A binder for this site on ThiS, a thiamine biosynthesis protein from Mycobacteriaceae, faced a mixed chemical problem. An acidic strand lay beside a short helix, with leucines and a valine set among polar groups. Covering hydrophobic side chains is generally favorable, but any polar neighbor that loses its water in the process needs a new hydrogen-bond partner.

Target sequence: MSAGDDAERSDEEERRMIVRVNADDLEVDDQTTIATLLQSLGYPDRGIAVAIDQAVVPRSGWTTTLSDGAQIEVVTAVQGG

Starting antibody Fv: VH: QITLKESGPTLVKPTQTLTLTCTFSGFSLSDDVISLSWIRQPPGKALEWLASIFPNGILHYNPSLKSRLTVTKDTSKNQVVLTMTNMDPVDTATYYCARSIKFKLDYWGQGTLVTVSS VL: DIQMTQSPSSLSTSVGDRVTITCRASQDISDYLAWYQQKPGKAPKLLIYDADSLHSGVASRFSGSGSGTDFTFTISSLQPEDVATYFCQQYKRAHWTFGQGTKLEIK

The two are predicted to dock like this:
Amino acid sequence: MSAGDDAERSDEEERRMIVRVNADDLEVDDQTTIATLLQSLGYPDRGIAVAIDQAVVPRSGWTTTLSDGAQIEVVTAVQGG
Amino acid sequence: QITLKESGPTLVKPTQTLTLTCTFSGFSLSDDVISLSWIRQPPGKALEWLASIFPNGILHYNPSLKSRLTVTKDTSKNQVVLTMTNMDPVDTATYYCARSIKFKLDYWGQGTLVTVSS
Amino acid sequence: DIQMTQSPSSLSTSVGDRVTITCRASQDISDYLAWYQQKPGKAPKLLIYDADSLHSGVASRFSGSGSGTDFTFTISSLQPEDVATYFCQQYKRAHWTFGQGTKLEIK
Repeated sequence: MSAGDDAERSDEEERRMIVRVNADDLEVDDQTTIATLLQSLGYPDRGIAVAIDQAVVPRSGWTTTLSDGAQIEVVTAVQGG
Repeated sequence: QITLKESGPTLVKPTQTLTLTCTFSGFSLSDDVISLSWIRQPPGKALEWLASIFPNGILHYNPSLKSRLTVTKDTSKNQVVLTMTNMDPVDTATYYCARSIKFKLDYWGQGTLVTVSS
Repeated sequence: DIQMTQSPSSLSTSVGDRVTITCRASQDISDYLAWYQQKPGKAPKLLIYDADSLHSGVASRFSGSGSGTDFTFTISSLQPEDVATYFCQQYKRAHWTFGQGTKLEIK
């Protein structure tokens, strides 16, 4: 009997959410983190800063899953020089 | 060898739904850095991005068209499908699928001209 | 949306001439800009990425420069096979936008 396996996959595929990244609405699965999002979109892993709902998120918080409707801003941190 | 090829109808009547299939080889959408995108070019006009499927199932649609667009993939067949509802003569264009790495569109299909007319 | 404006719209020049095409973004895109070549009836071909990096297999007569909002594409010595339309693309945002293109012809 493989019913359990099918049910498990169905539950995971049913959990999609919308997040906004710099005015772009993206459809993502509910396990998406800031780190996964940035890597998938091709952002560099340095020289950027991230805010969610207008609050800066330090890199140590980039492994936390995103919430549905999250408003994400990715800013190029060009200043250092 | 990396290839992409668009297939589907070349003539569609107004209000019908367009379904295009991109069949690709030489890479996998399971790759963590590879995306596939649909882009169109009306005759004599600029390219217009329609939709992208990014790694990890992330989808992004052109907001001016998003109510009409659906992108799905079949990883086992190396295919991505674009569905565009309620076609209109202004949607007449060459439709391309293209591969991207970090948003650079490095491989394109040959394109398929879709004409929308009565 | 980030608007991309190219100049000139068309250009006619001689084999061996230096060709310069510009692209302006409506807001700062850092160096997230690519240049493409499209020959009639064919799909675009990537030439330059990250504003100034030459894509693999592309001839060294092609180059790019710029950052922020103003970008330049150059062909150092025009060859007959370079007759095409050239356009830029910004990818600072996932909502990609393209310049309207510059048609390049030989006199």

HC and LC denote the binder's heavy and light chains, numbered sequentially rather than by an antibody convention. All structures and outcomes here were predicted computationally, and none was tested experimentally.

In the starting model, CDR-H2 spanned the site, pairing the backbone of HC Leu59 with that of target Glu27 while also reaching the helix. CDR-H1 and CDR-H3 met the helix too, and CDR-L3 lay near target Asp24.

## Step 1: HC position 32

The first replacement put arginine in place of HC Asp32, a CDR-H1 residue with a backbone hydrogen bond to target Gln39. The binder bearing it was predicted to perform far worse than the starting design, which remained the working design. No reliable pose emerged, so contacts could not explain the loss.

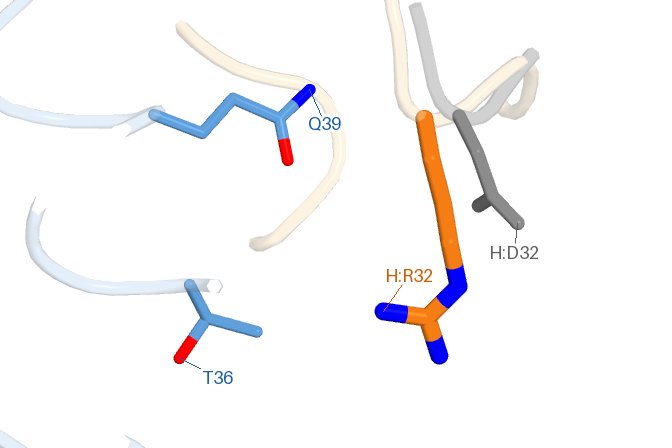
Arginine (orange) in place of HC Asp32 (gray), near target Thr36 and Gln39 (blue), with the old binder laid onto the new pose. Dashes in these pictures mark polar contacts in a single prediction; the text follows the consensus of the predictions, so the two can differ.

## Step 2: HC position 54

Isoleucine went in place of HC Phe54, whose ring in CDR-H2 rested on target Leu41. The predicted verdict on binding was unfavorable. The variant could not be placed with confidence, leaving it a conjecture that the smaller, branched side chain covered the leucine less well.

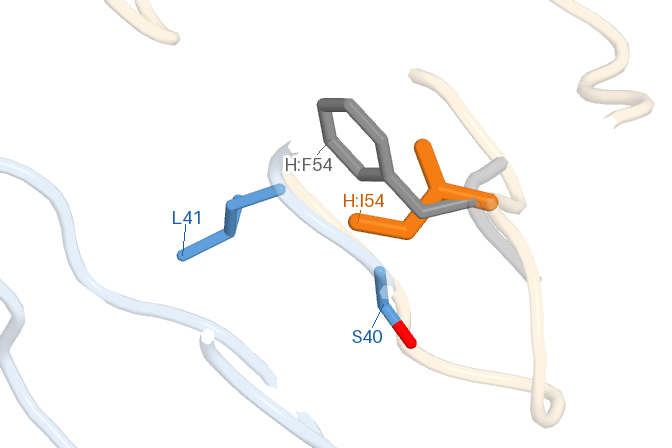
Isoleucine in place of HC Phe54, with target Ser40 and Leu41.

## Step 3: HC position 56

Tyrosine was tried in place of HC Asn56, which lay against target Thr36 and hydrogen-bonded to target Ser40. Once it was introduced, the modelled interaction weakened. The pose was again uncertain, though a bulky ring may have been hard to accommodate so near the helix.

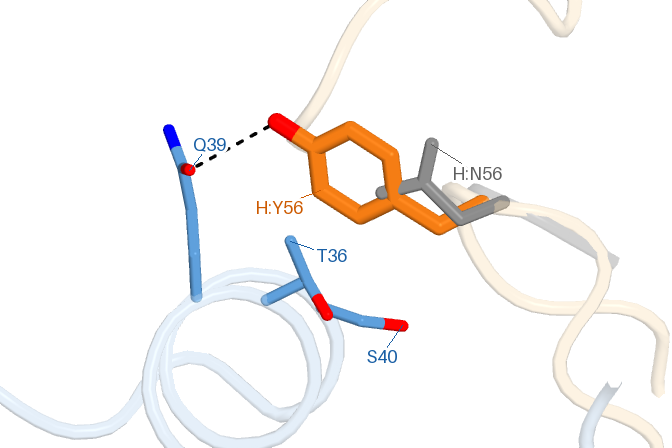
Tyrosine in place of HC Asn56, with target Thr36, Gln39 and Ser40.

## Step 4: LC position 93

Leucine went in place of LC Arg93 in CDR-L3. The arginine had leaned on target Asp24, formed a salt bridge with it, and hydrogen-bonded to the backbone of target Asn22. The binder bearing leucine outperformed the working design in the prediction, and the replacement was kept.

The leucine settled against target Ala23, while LC His95 gained a hydrogen bond to target Asp24 and HC Asp32 gained packing against target Gln39. Exposed salt bridges often barely repay the cost of shedding water and immobilizing a long side chain, which may explain why a compact hydrophobic contact did better.

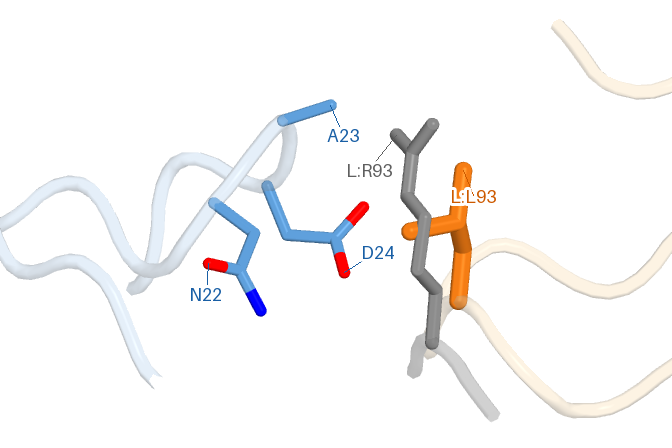
Leucine in place of LC Arg93, with target Asn22, Ala23 and Asp24.

## Step 5: HC position 60

Alanine was put in place of HC His60, which sat against Asp24 and Leu26 on the target strand. The computed verdict was favorable, and alanine joined the working design.

It only grazed target Asp25 and Leu26, but HC Asn56 gained a hydrogen bond to target Gln39. Removing bulk beside the strand may have let the whole loop seat better.

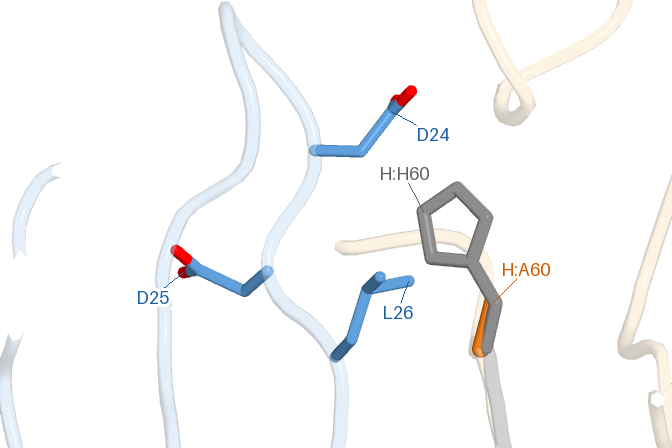
Alanine in place of HC His60, with target Asp24, Asp25 and Leu26.

## Step 6: HC position 58

Methionine went in place of HC Ile58, which bridged strand and helix by touching target Leu26, Val28 and Leu37. With this change, the predicted interaction weakened greatly.

Methionine retained target Val28 and Leu37 but traded Leu26 for Ser40 and Leu41. The backbone hydrogen bonds of HC Asp32 and Pro55 to the helix disappeared, as did the contact between HC Asn56 and target Thr36. The longer side chain probably crowded the helix and displaced its own neighbors.

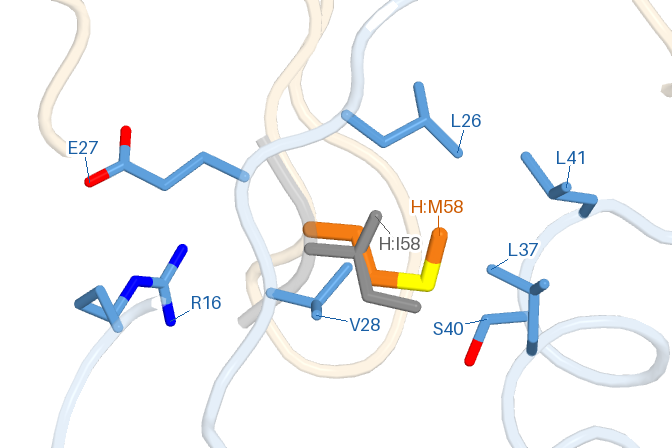
Methionine in place of HC Ile58, with target residues including Leu26, Val28, Leu37, Ser40 and Leu41.

## Step 7: HC position 56

Aspartate was tried in place of HC Asn56, which by now touched target Thr36 and hydrogen-bonded to target Gln39 and Ser40. This binder was predicted to fall far short of the working design.

Aspartate held only the bond to target Ser40, and HC Asp32 lost its backbone bond to target Gln39. Although similar in shape to asparagine, aspartate is charged and lacks the amide's hydrogen-bond donor. Together with the tyrosine result, this suggested a preference for a small, neutral amide.

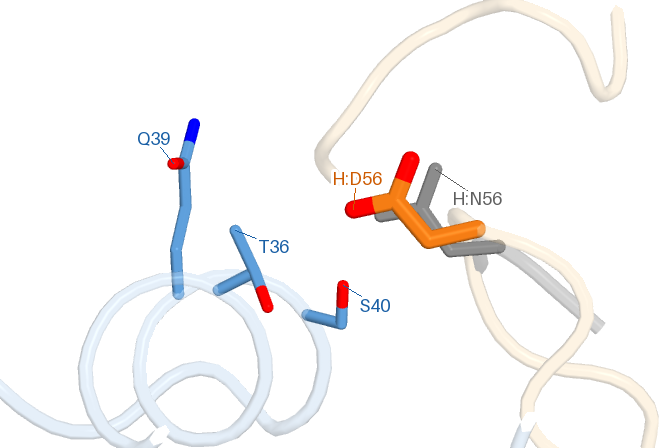
Aspartate in place of HC Asn56, with target Thr36, Gln39 and Ser40.

## Step 8: LC position 93

Tyrosine went in place of LC Leu93, the partner of target Ala23. The modelled verdict on binding was unfavorable, so leucine stayed. The ring lay against target Asn22 instead; like arginine, it may have been too long to fit snugly beside the alanine.

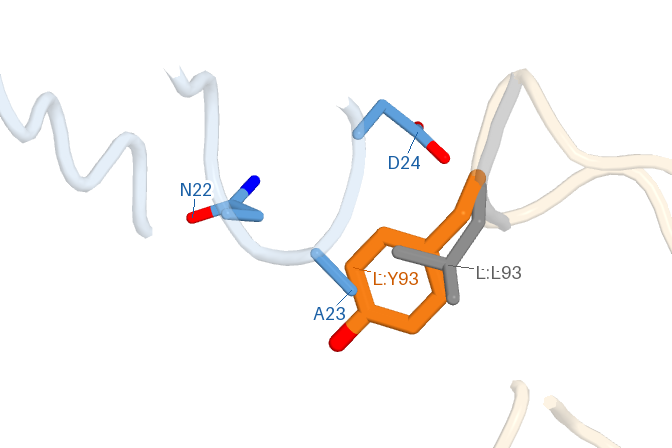
Tyrosine in place of LC Leu93, with target Asn22, Ala23 and Asp24.

## Step 9: HC positions 32 and 57

This step combined serine in place of HC Asp32 with asparagine in place of HC Gly57. The aspartate had met target Gln39 through packing and a backbone hydrogen bond, and the glycine had a backbone hydrogen bond to target Arg16. Once both were introduced, the predicted interaction strengthened, and both were carried forward.

The backbone bonds persisted, while the packing against target Gln39 vanished. These contacts did not explain the gain, and neither replacement could be credited alone.

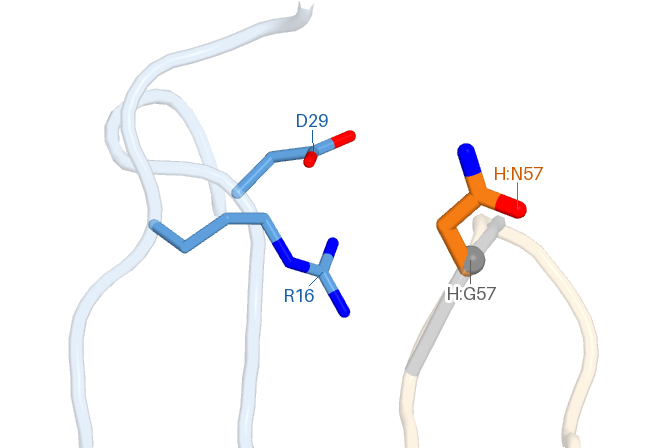
Asparagine in place of HC Gly57, with target Arg16 and Asp29.

## Step 10: HC position 103

Glycine was put in place of HC Phe103, a CDR-H3 residue resting on target Leu41. The binder bearing glycine was computed to outperform the working design, and so succeeded it.

Glycine made no lasting contact with the target, so any benefit was presumably indirect. With HC Phe54 already covering target Leu41, a second ring may have hindered the loop's fit more than it helped.

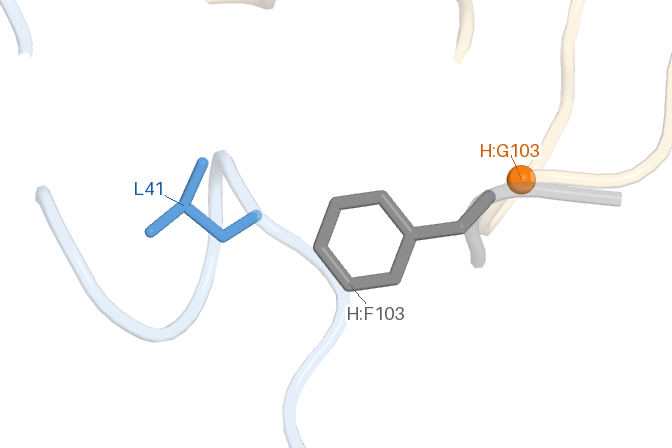
Glycine in place of HC Phe103, with target Leu41.

## Step 11: HC positions 57 and 58

Glutamine in place of HC Asn57 came with threonine in place of HC Ile58. The asparagine had a backbone bond to target Arg16, and the isoleucine touched target Leu26, Val28 and Leu37. For this pair, the predicted verdict was strongly unfavorable.

Glutamine preserved the backbone bond, but threonine reached only target Leu26 and Val28, and HC Asn56 came away from target Thr36. A smaller, polar side chain plausibly underfilled the hydrophobic patch, although the two effects were not separated.

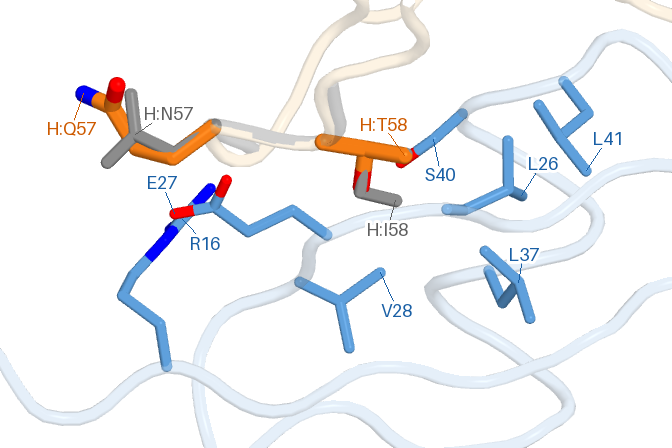
Glutamine in place of HC Asn57 and threonine in place of HC Ile58, with target residues including Arg16, Leu26, Val28 and Leu37.

## Step 12: HC position 60

Isoleucine went in place of HC Ala60, which merely brushed target Asp25 and Leu26. Once it was present, the modelled interaction weakened sharply.

Isoleucine pressed on target Leu26 and Leu41, but the pose shifted. HC Ser32 and Asn56 lost their hydrogen bonds to target Gln39, and LC Ala94 lost its packing against target Asp24. The added bulk apparently acted as a wedge.

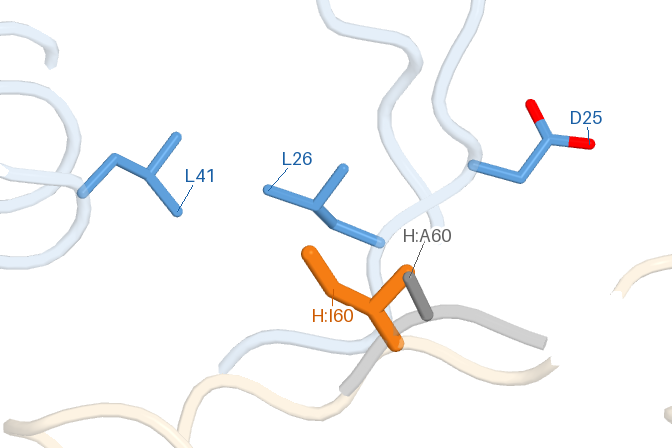
Isoleucine in place of HC Ala60, with target Asp25, Leu26 and Leu41.

## Step 13: HC position 33

Leucine was tried in place of HC Val33, a CDR-H1 residue that scarcely reached target Gln39. The resulting binder was predicted to perform much like the working design, which kept valine. Leucine's contact was equally marginal, suggesting that neither side chain contributed much directly.

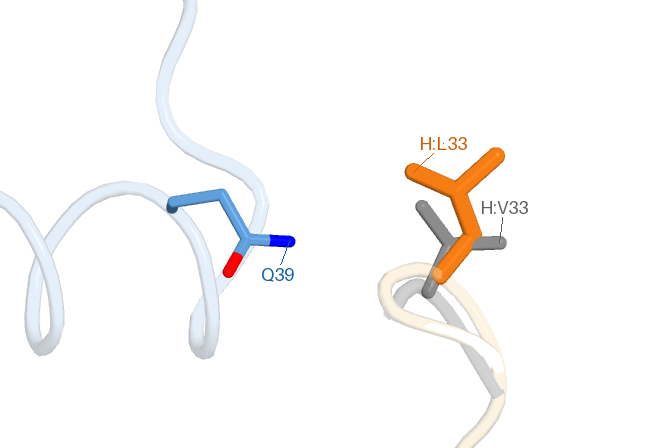
Leucine in place of HC Val33, with target Gln39.

## Step 14: HC position 60

Lysine went in place of HC Ala60, still in only light contact with target Asp25 and Leu26. The computed verdict on binding was very unfavorable.

Lysine lay along target Asp24 and Leu26 and formed a salt bridge with the aspartate. However, LC Ala94 and His95 lost their backbone hydrogen bonds to that same residue, and LC Ala94 its packing. The new charge pair seemed to displace the light chain. Alanine had now outranked histidine, isoleucine and lysine, pointing to size as their shared problem.

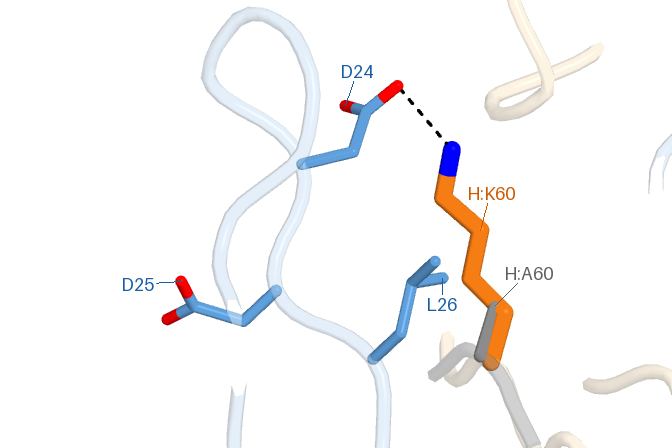
Lysine in place of HC Ala60, with target Asp24, Asp25 and Leu26.

## Step 15: HC position 55

Threonine was put in place of HC Pro55, which nestled against target Ser40 and made a backbone hydrogen bond to it. With threonine introduced, the predicted interaction weakened.

Threonine kept the backbone bond and exchanged the packing for another hydrogen bond to target Ser40. HC Asn57 gained a hydrogen bond to target Asp29 and HC Ser32 packed against target Gln39, but HC Ser32 and Asn56 both lost their hydrogen bonds to that glutamine. Proline's rigid ring may have held the loop in a more suitable shape.

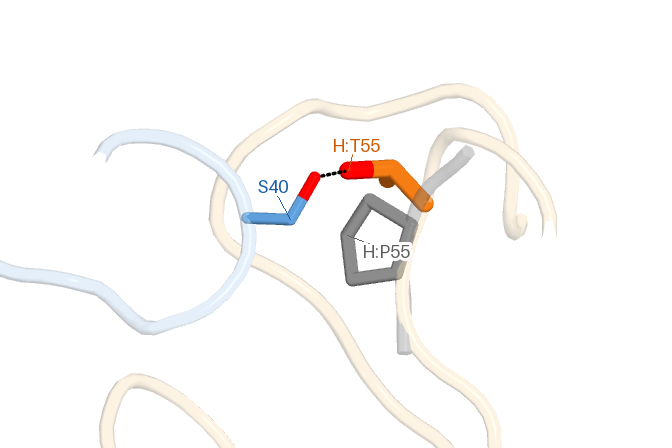
Threonine in place of HC Pro55, with target Ser40.

## What the predictions favored

The best design in the series carried LC Leu93 with HC Ser32, Asn57, Ala60 and Gly103. Its predicted binding ranked far above that of the start, and its confidently modelled interface also placed HC Lys102 against target Gly42.

Final design: VH: QITLKESGPTLVKPTQTLTLTCTFSGFSLSDSVISLSWIRQPPGKALEWLASIFPNNILAYNPSLKSRLTVTKDTSKNQVVLTMTNMDPVDTATYYCARSIKGKLDYWGQGTLVTVSS VL: DIQMTQSPSSLSTSVGDRVTITCRASQDISDYLAWYQQKPGKAPKLLIYDADSLHSGVASRFSGSGSGTDFTFTISSLQPEDVATYFCQQYKLAHWTFGQGTKLEIK

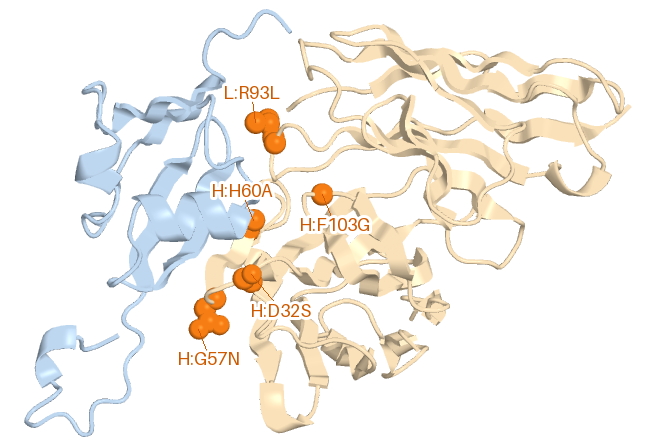
The final complex, with the target in pale blue, the binder in pale orange and side chains that differ from the start as orange spheres.

The predictions favored an interface carried by CDR-H2: an aromatic ring at HC 54 on target Leu41, proline at HC 55 against target Ser40, a small neutral amide at HC 56 for target Gln39 and Ser40, and isoleucine at HC 58 spanning target Leu26, Val28 and Leu37. Backbone hydrogen bonds framed this core, linking HC 32, 57 and 59 to target Gln39, Arg16 and Glu27 respectively, and LC 94 and 95 to target Asp24.

Around it, they favored a compact hydrophobic residue at LC 93, very small residues at HC 60 and 103, and serine at HC 32 together with asparagine at HC 57. They disfavored arginine at HC 32, a ring or negative charge at HC 56, a longer side chain at HC 58, and bulk at HC 60, even when that bulk offered new packing or a salt bridge.